# Design review: a minibinder against a bacterial DUF2867 domain-containing protein

The binder covers a helical surface on a bacterial DUF2867 domain-containing protein, where aromatic and aliphatic side chains lie alongside charged ones. The binder itself is a helical miniprotein of 65 residues.

Target sequence: MLIDQLLPNFDIQARYQIDIDAPVERAYAVARHHDMRDSFIIRWLCRLRGLPKSSLTFEGMFKLGFVQLADKPSQEIVFGLVGRFWTPSPQILRIQADDFLTFNQPGFAKVVGNIAFMPRSDAMGVRVSTETRVRCFGNSSRRAFRLYWLLIAPFSGIIRKEWLRLIKHRAEAR

Starting binder sequence: MTLKELYELYAKNKGNPYARFKIAGEIFEKAEKIDPDSEEAKQAYQVFWGAAQDFAEDYIESDNN

Computed backbone of the complex, before any changes:
Amino acid sequence: MLIDQLLPNFDIQARYQIDIDAPVERAYAVARHHDMRDSFIIRWLCRLRGLPKSSLTFEGMFKLGFVQLADKPSQEIVFGLVGRFWTPSPQILRIQADDFLTFNQPGFAKVVGNIAFMPRSDAMGVRVSTETRVRCFGNSSRRAFRLYWLLIAPFSGIIRKEWLRLIKHRAEAR
Amino acid sequence: MTLKELYELYAKNKGNPYARFKIAGEIFEKAEKIDPDSEEAKQAYQVFWGAAQDFAEDYIESDNN
């Protein structure tokens, strides 16, 4: 997994998966061009955190400050983000992919997220997974993020499950 | 819909966390657009957060069944 190379050490991990009865290339295409703006569940949960509706597309997340770290077609896409997400006015740093690996400034956290595609041998379909890893730099930021995570982890889980369900629905519809 | 009409619709959906979460988001968005610093916007946010918590509890319970 490319995510293992990009953030091998982390303080927080969450993983979700879904089985999709569609070719891997179709599931990848749906995920690569995702648009979640019609999901009120995702829209409202993100709105509570102050994220704009425009950030709910693949292209829109890069405007928010995500950087694409890797894209291996039909295998794995990896994204990164750097900031102080636990604060009321989160500071998101704009960072290039080449600088992401070495970033370690105290007071910040790095987030790596992926979507990965594993062909199912017997079912002629694909298992699609998403994993989020967070590494905090500095003991005070780590403690602050862990408290923040206790509050938002259930909502984050719902967003991830809904994201995978949307990909499944769209991939299986064609 | 007006804020008054949205709050009436919210009240009509007591016991339906899914519907209440959807309506509460609309209430907050409308109140914030009118005046984001108003007491009305602050109240709408509190309603929205409470509806989100009720929805999340219901969602998790349904997902485990």

All complexes described here are modeled, and the binding outcomes are predicted from them rather than measured.

In the starting design, binder helix 2 lies against target F40, W44, L45 and R47. Helix 3 shares that region, adding target I41 and L48, and continues onto a stretch running from target P154 to R165. This design serves as the first running best, and each variant is made from the running best of the moment.

## 1. Y18V and E26I

Together, Y18V and E26I rank far lower than the starting design. Both positions are on binder helix 2, where Y18 rests against target F40 and E26 only grazes target W44. The variant has no reliable modeled placement, so its new contacts are unknown. Valine may be too short to cover F40, but its effect cannot be separated from that of E26I.

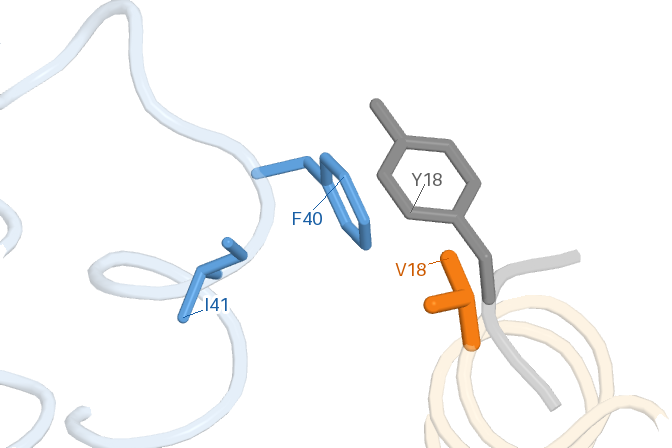
Binder Y18V is shown with the old side chain in gray, the new one in orange, and target F40 and I41 in blue. Only one of the repeated predictions is pictured each time, with dashes for its possible hydrogen bonds; a bond that most other predictions lack is treated as absent in the text.

## 2. G25M and Y45M

Predicted affinity decreases sharply with G25M and Y45M. Binder G25, on helix 2, lies at the edge of contact with target W44. Binder Y45, on helix 3, leans on target L48 and hydrogen-bonds to its backbone.

The variant cannot be placed with confidence. Methionine might crowd W44 from position 25, and at position 45 it lacks tyrosine's hydrogen-bonding hydroxyl. Either mutation could be responsible, and neither is kept.

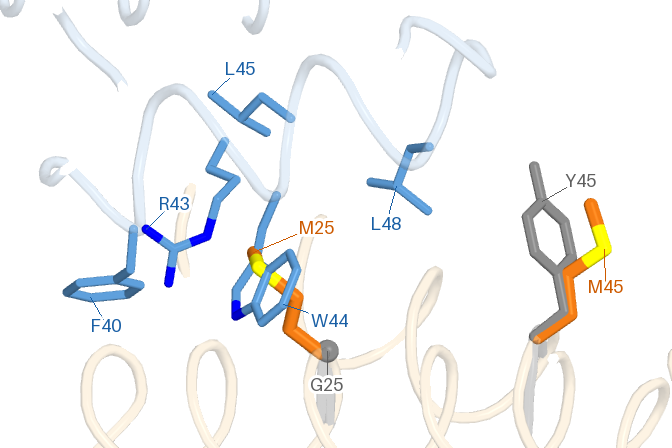
G25M and Y45M are overlaid on the earlier design's pose beside target F40, R43, W44, L45 and L48.

## 3. E29I

The single mutation E29I is expected to hurt binding greatly. On helix 2, binder E29 lies against target W44 and forms a salt bridge with target R47. Isoleucine offers nonpolar surface but cannot pair with arginine, and modeling finds no dependable arrangement for it. The position probably benefits from both parts of glutamate: a carbon stem for packing and a negative tip.

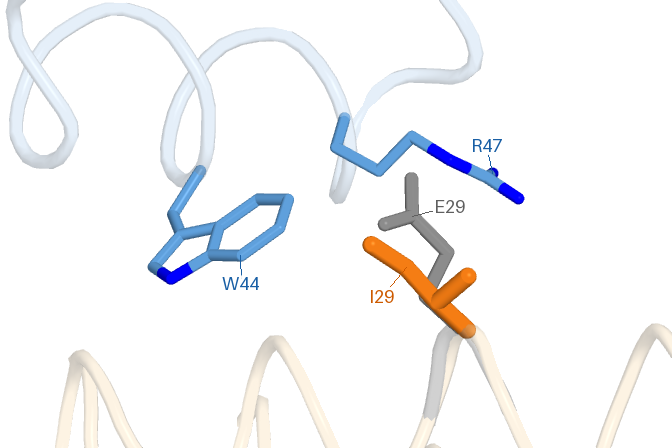
E29I is superimposed on the earlier design's pose with target W44 and R47.

## 4. Y59K

With Y59K, the variant ranks far below the running best. Binder Y59, on helix 3, contacts target I158 and E162 and hydrogen-bonds to E162 and R165. Lysine could in principle pair with E162, but no convincing complex emerges. A plausible reading is that it gives up the ring that covers I158 while bringing positive charge near target K161 and R165.

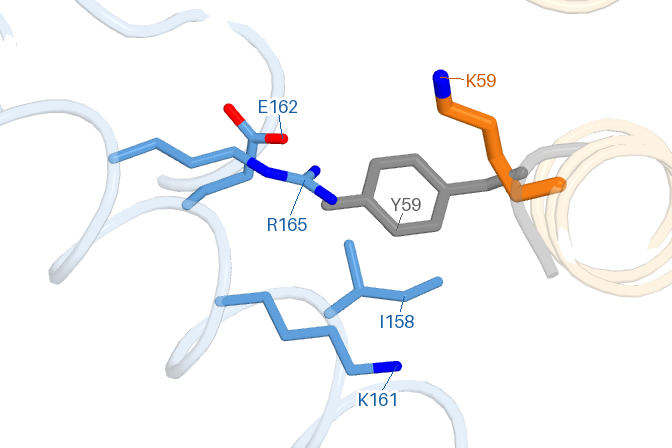
Y59K is laid onto the earlier design's pose near target I158, K161, E162 and R165.

## 5. A56Y

A56Y brings a large decrease in predicted affinity. The methyl group of binder A56, on helix 3, sits against target F155. Where so short a side chain already reaches the target, there may be little room for a tyrosine ring. Crowding remains an inference, since the variant's position on the target is uncertain.

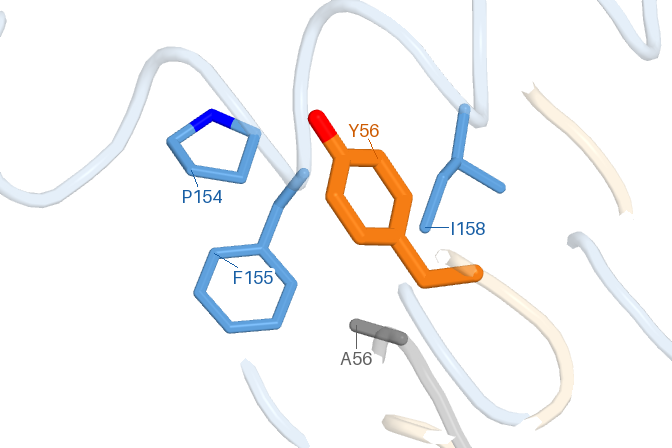
A56Y appears with target P154, F155 and I158.

## 6. Y18R

Y18R ranks higher than the starting design and becomes the running best. Binder R18 rests against target F40, as the tyrosine did. Arginine's long stem and flat, charged end can both lie against an aromatic ring, which may make it a good partner here.

Elsewhere, target R165 loses its hydrogen bond with binder Y59 and its salt bridge with binder D63. The contacts alone therefore do not explain the gain.

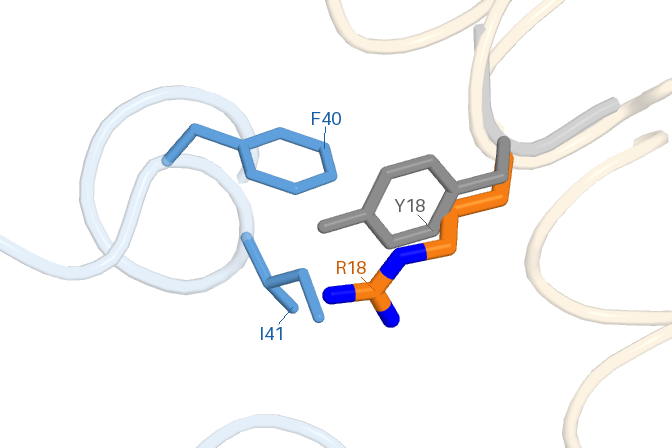
Y18R is shown next to target F40 and I41.

## 7. F21E

Introducing F21E into the new running best decreases predicted affinity steeply. Binder F21 projects from helix 2 into a hydrophobic cluster formed by target F40, W44 and L45. The glutamate variant has no trustworthy bound model. The likely cost is both the loss of a broad nonpolar surface and the penalty for drawing a carboxylate out of water into that cluster.

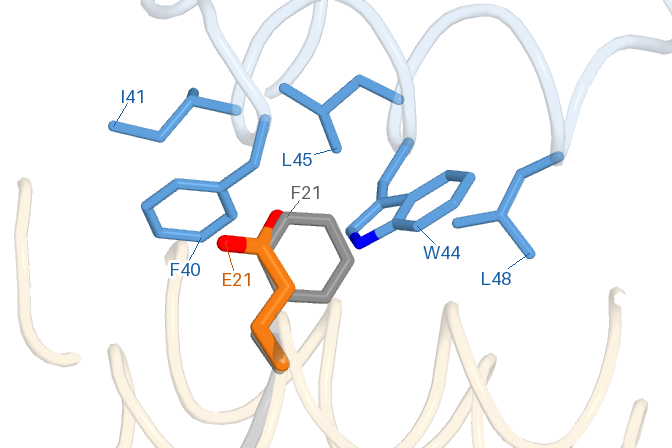
F21E is overlaid on the earlier design's pose among target F40, I41, W44, L45 and L48.

## 8. R18Q and K22A

The pair R18Q and K22A is expected to hurt substantially. Binder R18 and K22 both touch target F40, and the backbone of K22 hydrogen-bonds to target W44. Shortening both side chains may leave F40 poorly covered, and it also removes their positive charges. The variant's placement is unresolved, and the loss cannot be assigned to either mutation alone.

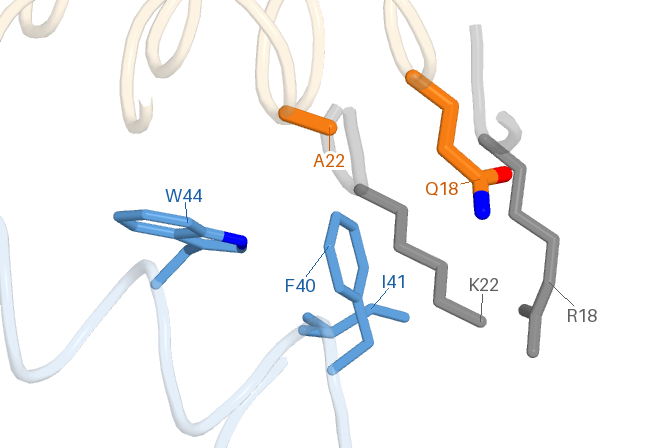
R18Q and K22A are drawn with target F40, I41 and W44.

## 9. I60Y

Predicted affinity increases with I60Y, which is carried forward alongside Y18R. On helix 3, binder I60 contacts target P154. Tyrosine keeps that contact, extends to target I158 and hydrogen-bonds to the backbone of P154. Binder F55 also gains contact with I158, and binder Y59 recovers its hydrogen bond to target R165. The longer, flatter side chain appears to cover this nonpolar patch more fully.

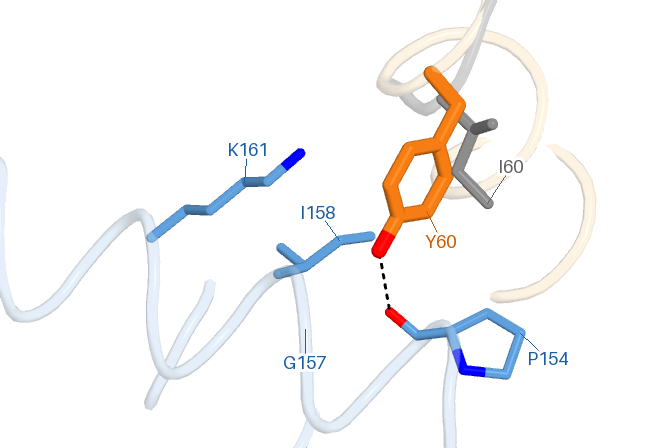
I60Y is shown beside target P154, G157, I158 and K161.

## 10. Y60F

Y60F leaves the ranking essentially unchanged, so the running best retains tyrosine. Binder F60 still meets target P154 and I158 but cannot make the hydrogen bond, while binder A52 picks up a contact with target F155. This suggests that the ring supplies most of the benefit at position 60, although the added contact could be offsetting a small loss.

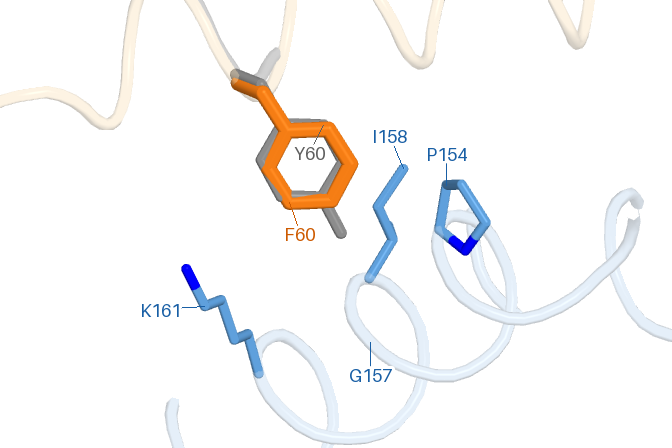
Y60F appears alongside target P154, G157, I158 and K161.

## 11. F48L and D63E

F48L and D63E together are expected to help, and both helix 3 mutations join the running best. Binder F48 contacts target W44, R47 and L48, whereas the smaller leucine keeps only target W44 and L48. Binder E63 preserves aspartate's salt bridge with target K161 and, with its extra methylene, also lies against that lysine.

Target W44 gains contact with binder F28 and loses its hydrogen bond to the backbone of binder K22. The improvement could reflect repacking around W44, better reach toward K161, or both.

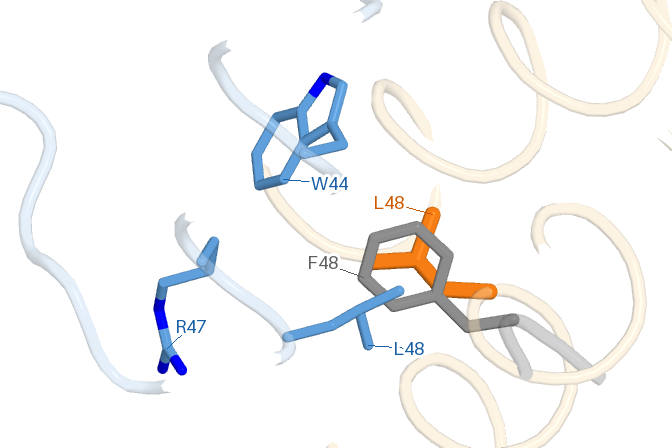
Binder F48L is shown with target W44, R47 and L48.

## 12. A56L

A56L ranks much lower than the running best. Binder L56 keeps alanine's contact with target F155 and also reaches target I158, while binder E63 no longer packs against target K161. The added hydrophobic contact is thus no guarantee of a better design. Leucine may wedge helix 3 away from the target, consistent with A56Y, though the contact changes are modest for so large a drop.

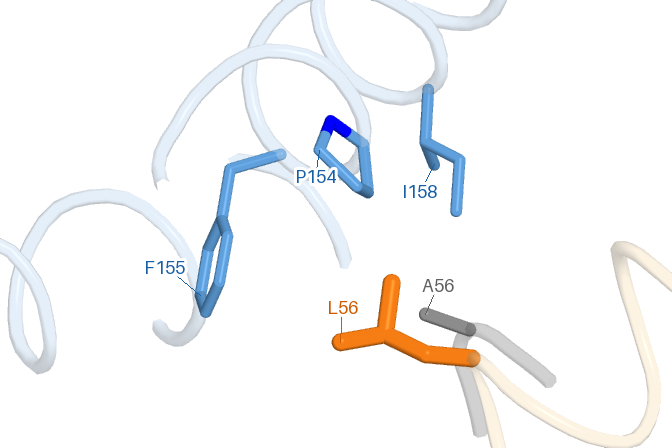
A56L is drawn beside target P154, F155 and I158.

## 13. F21V

A large decrease in predicted affinity follows F21V. Binder F21 spans target F40, W44 and L45, and with valine in its place no bound arrangement is credible. Valine is nonpolar, so charge cannot be the explanation this time. Taken with F21E, the result suggests that this site needs the reach or flat surface of the phenyl ring.

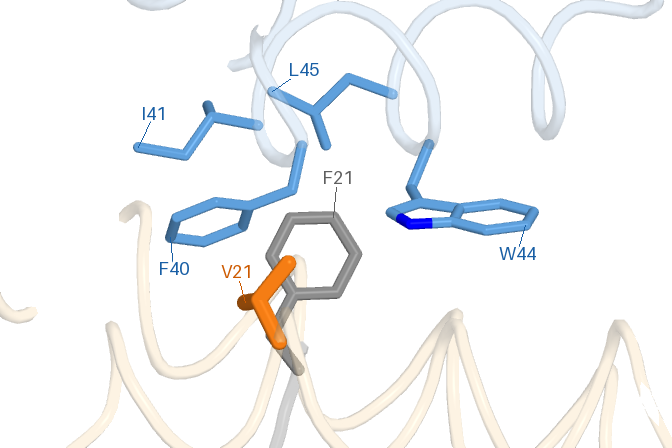
F21V appears among target F40, I41, W44 and L45.

## 14. G25A

G25A is expected to hurt severely. Binder G25 only brushes target W44, yet adding a methyl group leaves the binder without a well-defined position on the target. Glycine probably provides clearance for the tryptophan to approach helix 2. That reading also fits the earlier G25M variant, without establishing whether Y45M is harmless.

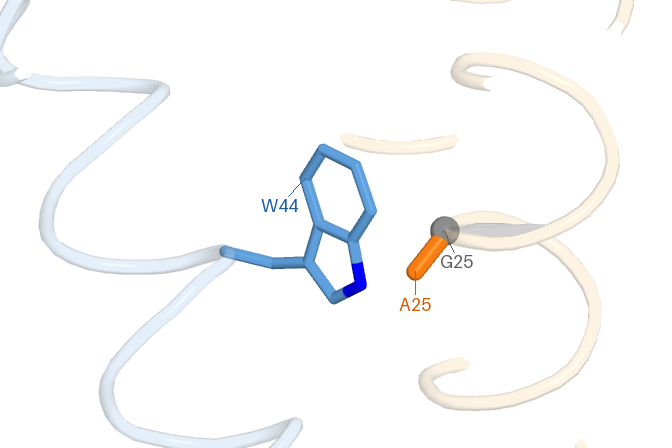
G25A is superimposed on the earlier design's pose next to target W44.

## 15. Q53L and A56V

Predicted affinity stays about level with Q53L and A56V, and neither is adopted. On helix 3, binder Q53 hardly reaches target F155, whereas leucine settles against it. Binder V56 keeps alanine's contact with F155 and adds target I158, while binder E63 loses its packing against target K161.

The changes at positions 56 and 63 match those seen with A56L, so they do not explain the different outcome. The smaller valine may be easier to accommodate, or Q53L may compensate for it.

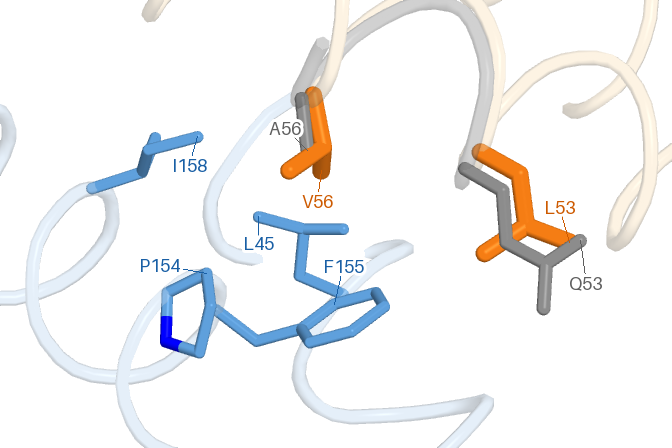
Q53L and A56V are shown with target L45, P154, F155 and I158.

## 16. E32Y

The E32Y variant ranks far lower than the running best. Binder E32, on helix 2, forms a salt bridge with target R47, and the tyrosine variant yields no reliable complex. An aromatic ring can stack against arginine, but here it apparently cannot substitute for the negative charge.

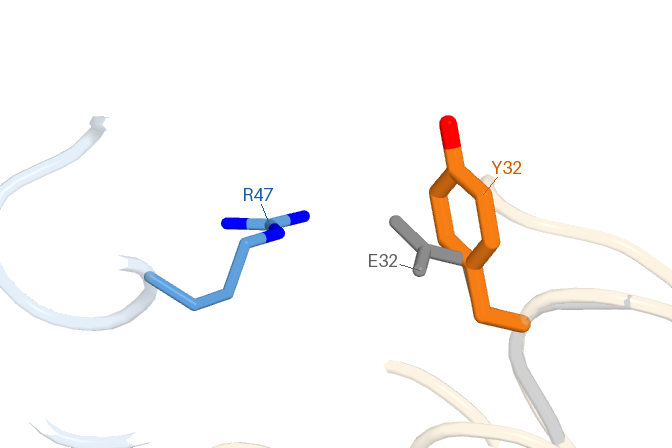
E32Y is laid onto the earlier design's pose beside target R47.

## The final design

The best design overall is variant 11, which carries Y18R, F48L, I60Y and D63E. It ranks far higher than the starting design, and its interface is predicted with confidence.

Final binder sequence: MTLKELYELYAKNKGNPRARFKIAGEIFEKAEKIDPDSEEAKQAYQVLWGAAQDFAEDYYESENN

Some unchanged residues have different partners in this model. Binder E29 forms its salt bridge with target R43, while binder E32 still pairs with R47. Binder Y45 rests on target L48 and binder Y59 on target I158 and K161, both without their initial hydrogen bonds.

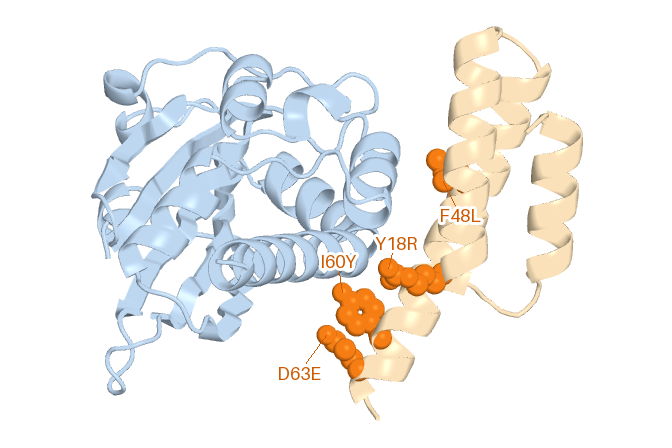
The whole final complex is shown with the target in pale blue, the binder in pale orange, and side chains that differ from the start as orange spheres.

## What this target wants from a binder

On binder helix 2, the predictions favor phenylalanine at position 21 against target F40, W44 and L45, and glycine at 25 beside W44. They prefer arginine to tyrosine at 18 over F40, and favor glutamates at 29 and 32 facing target R43 and R47.

On helix 3, they favor a small residue at 56 against target F155, tyrosine over lysine at 59, and an aromatic ring at 60 across target P154 and I158, with the hydroxyl apparently optional. Binder L48 near target W44 and binder E63 near target K161 are favored as a pair.

The predictions argue against shrinking or charging position 21, adding a side chain at 25, replacing the glutamate at 29 or 32 with a hydrophobic residue, and placing leucine or tyrosine at 56.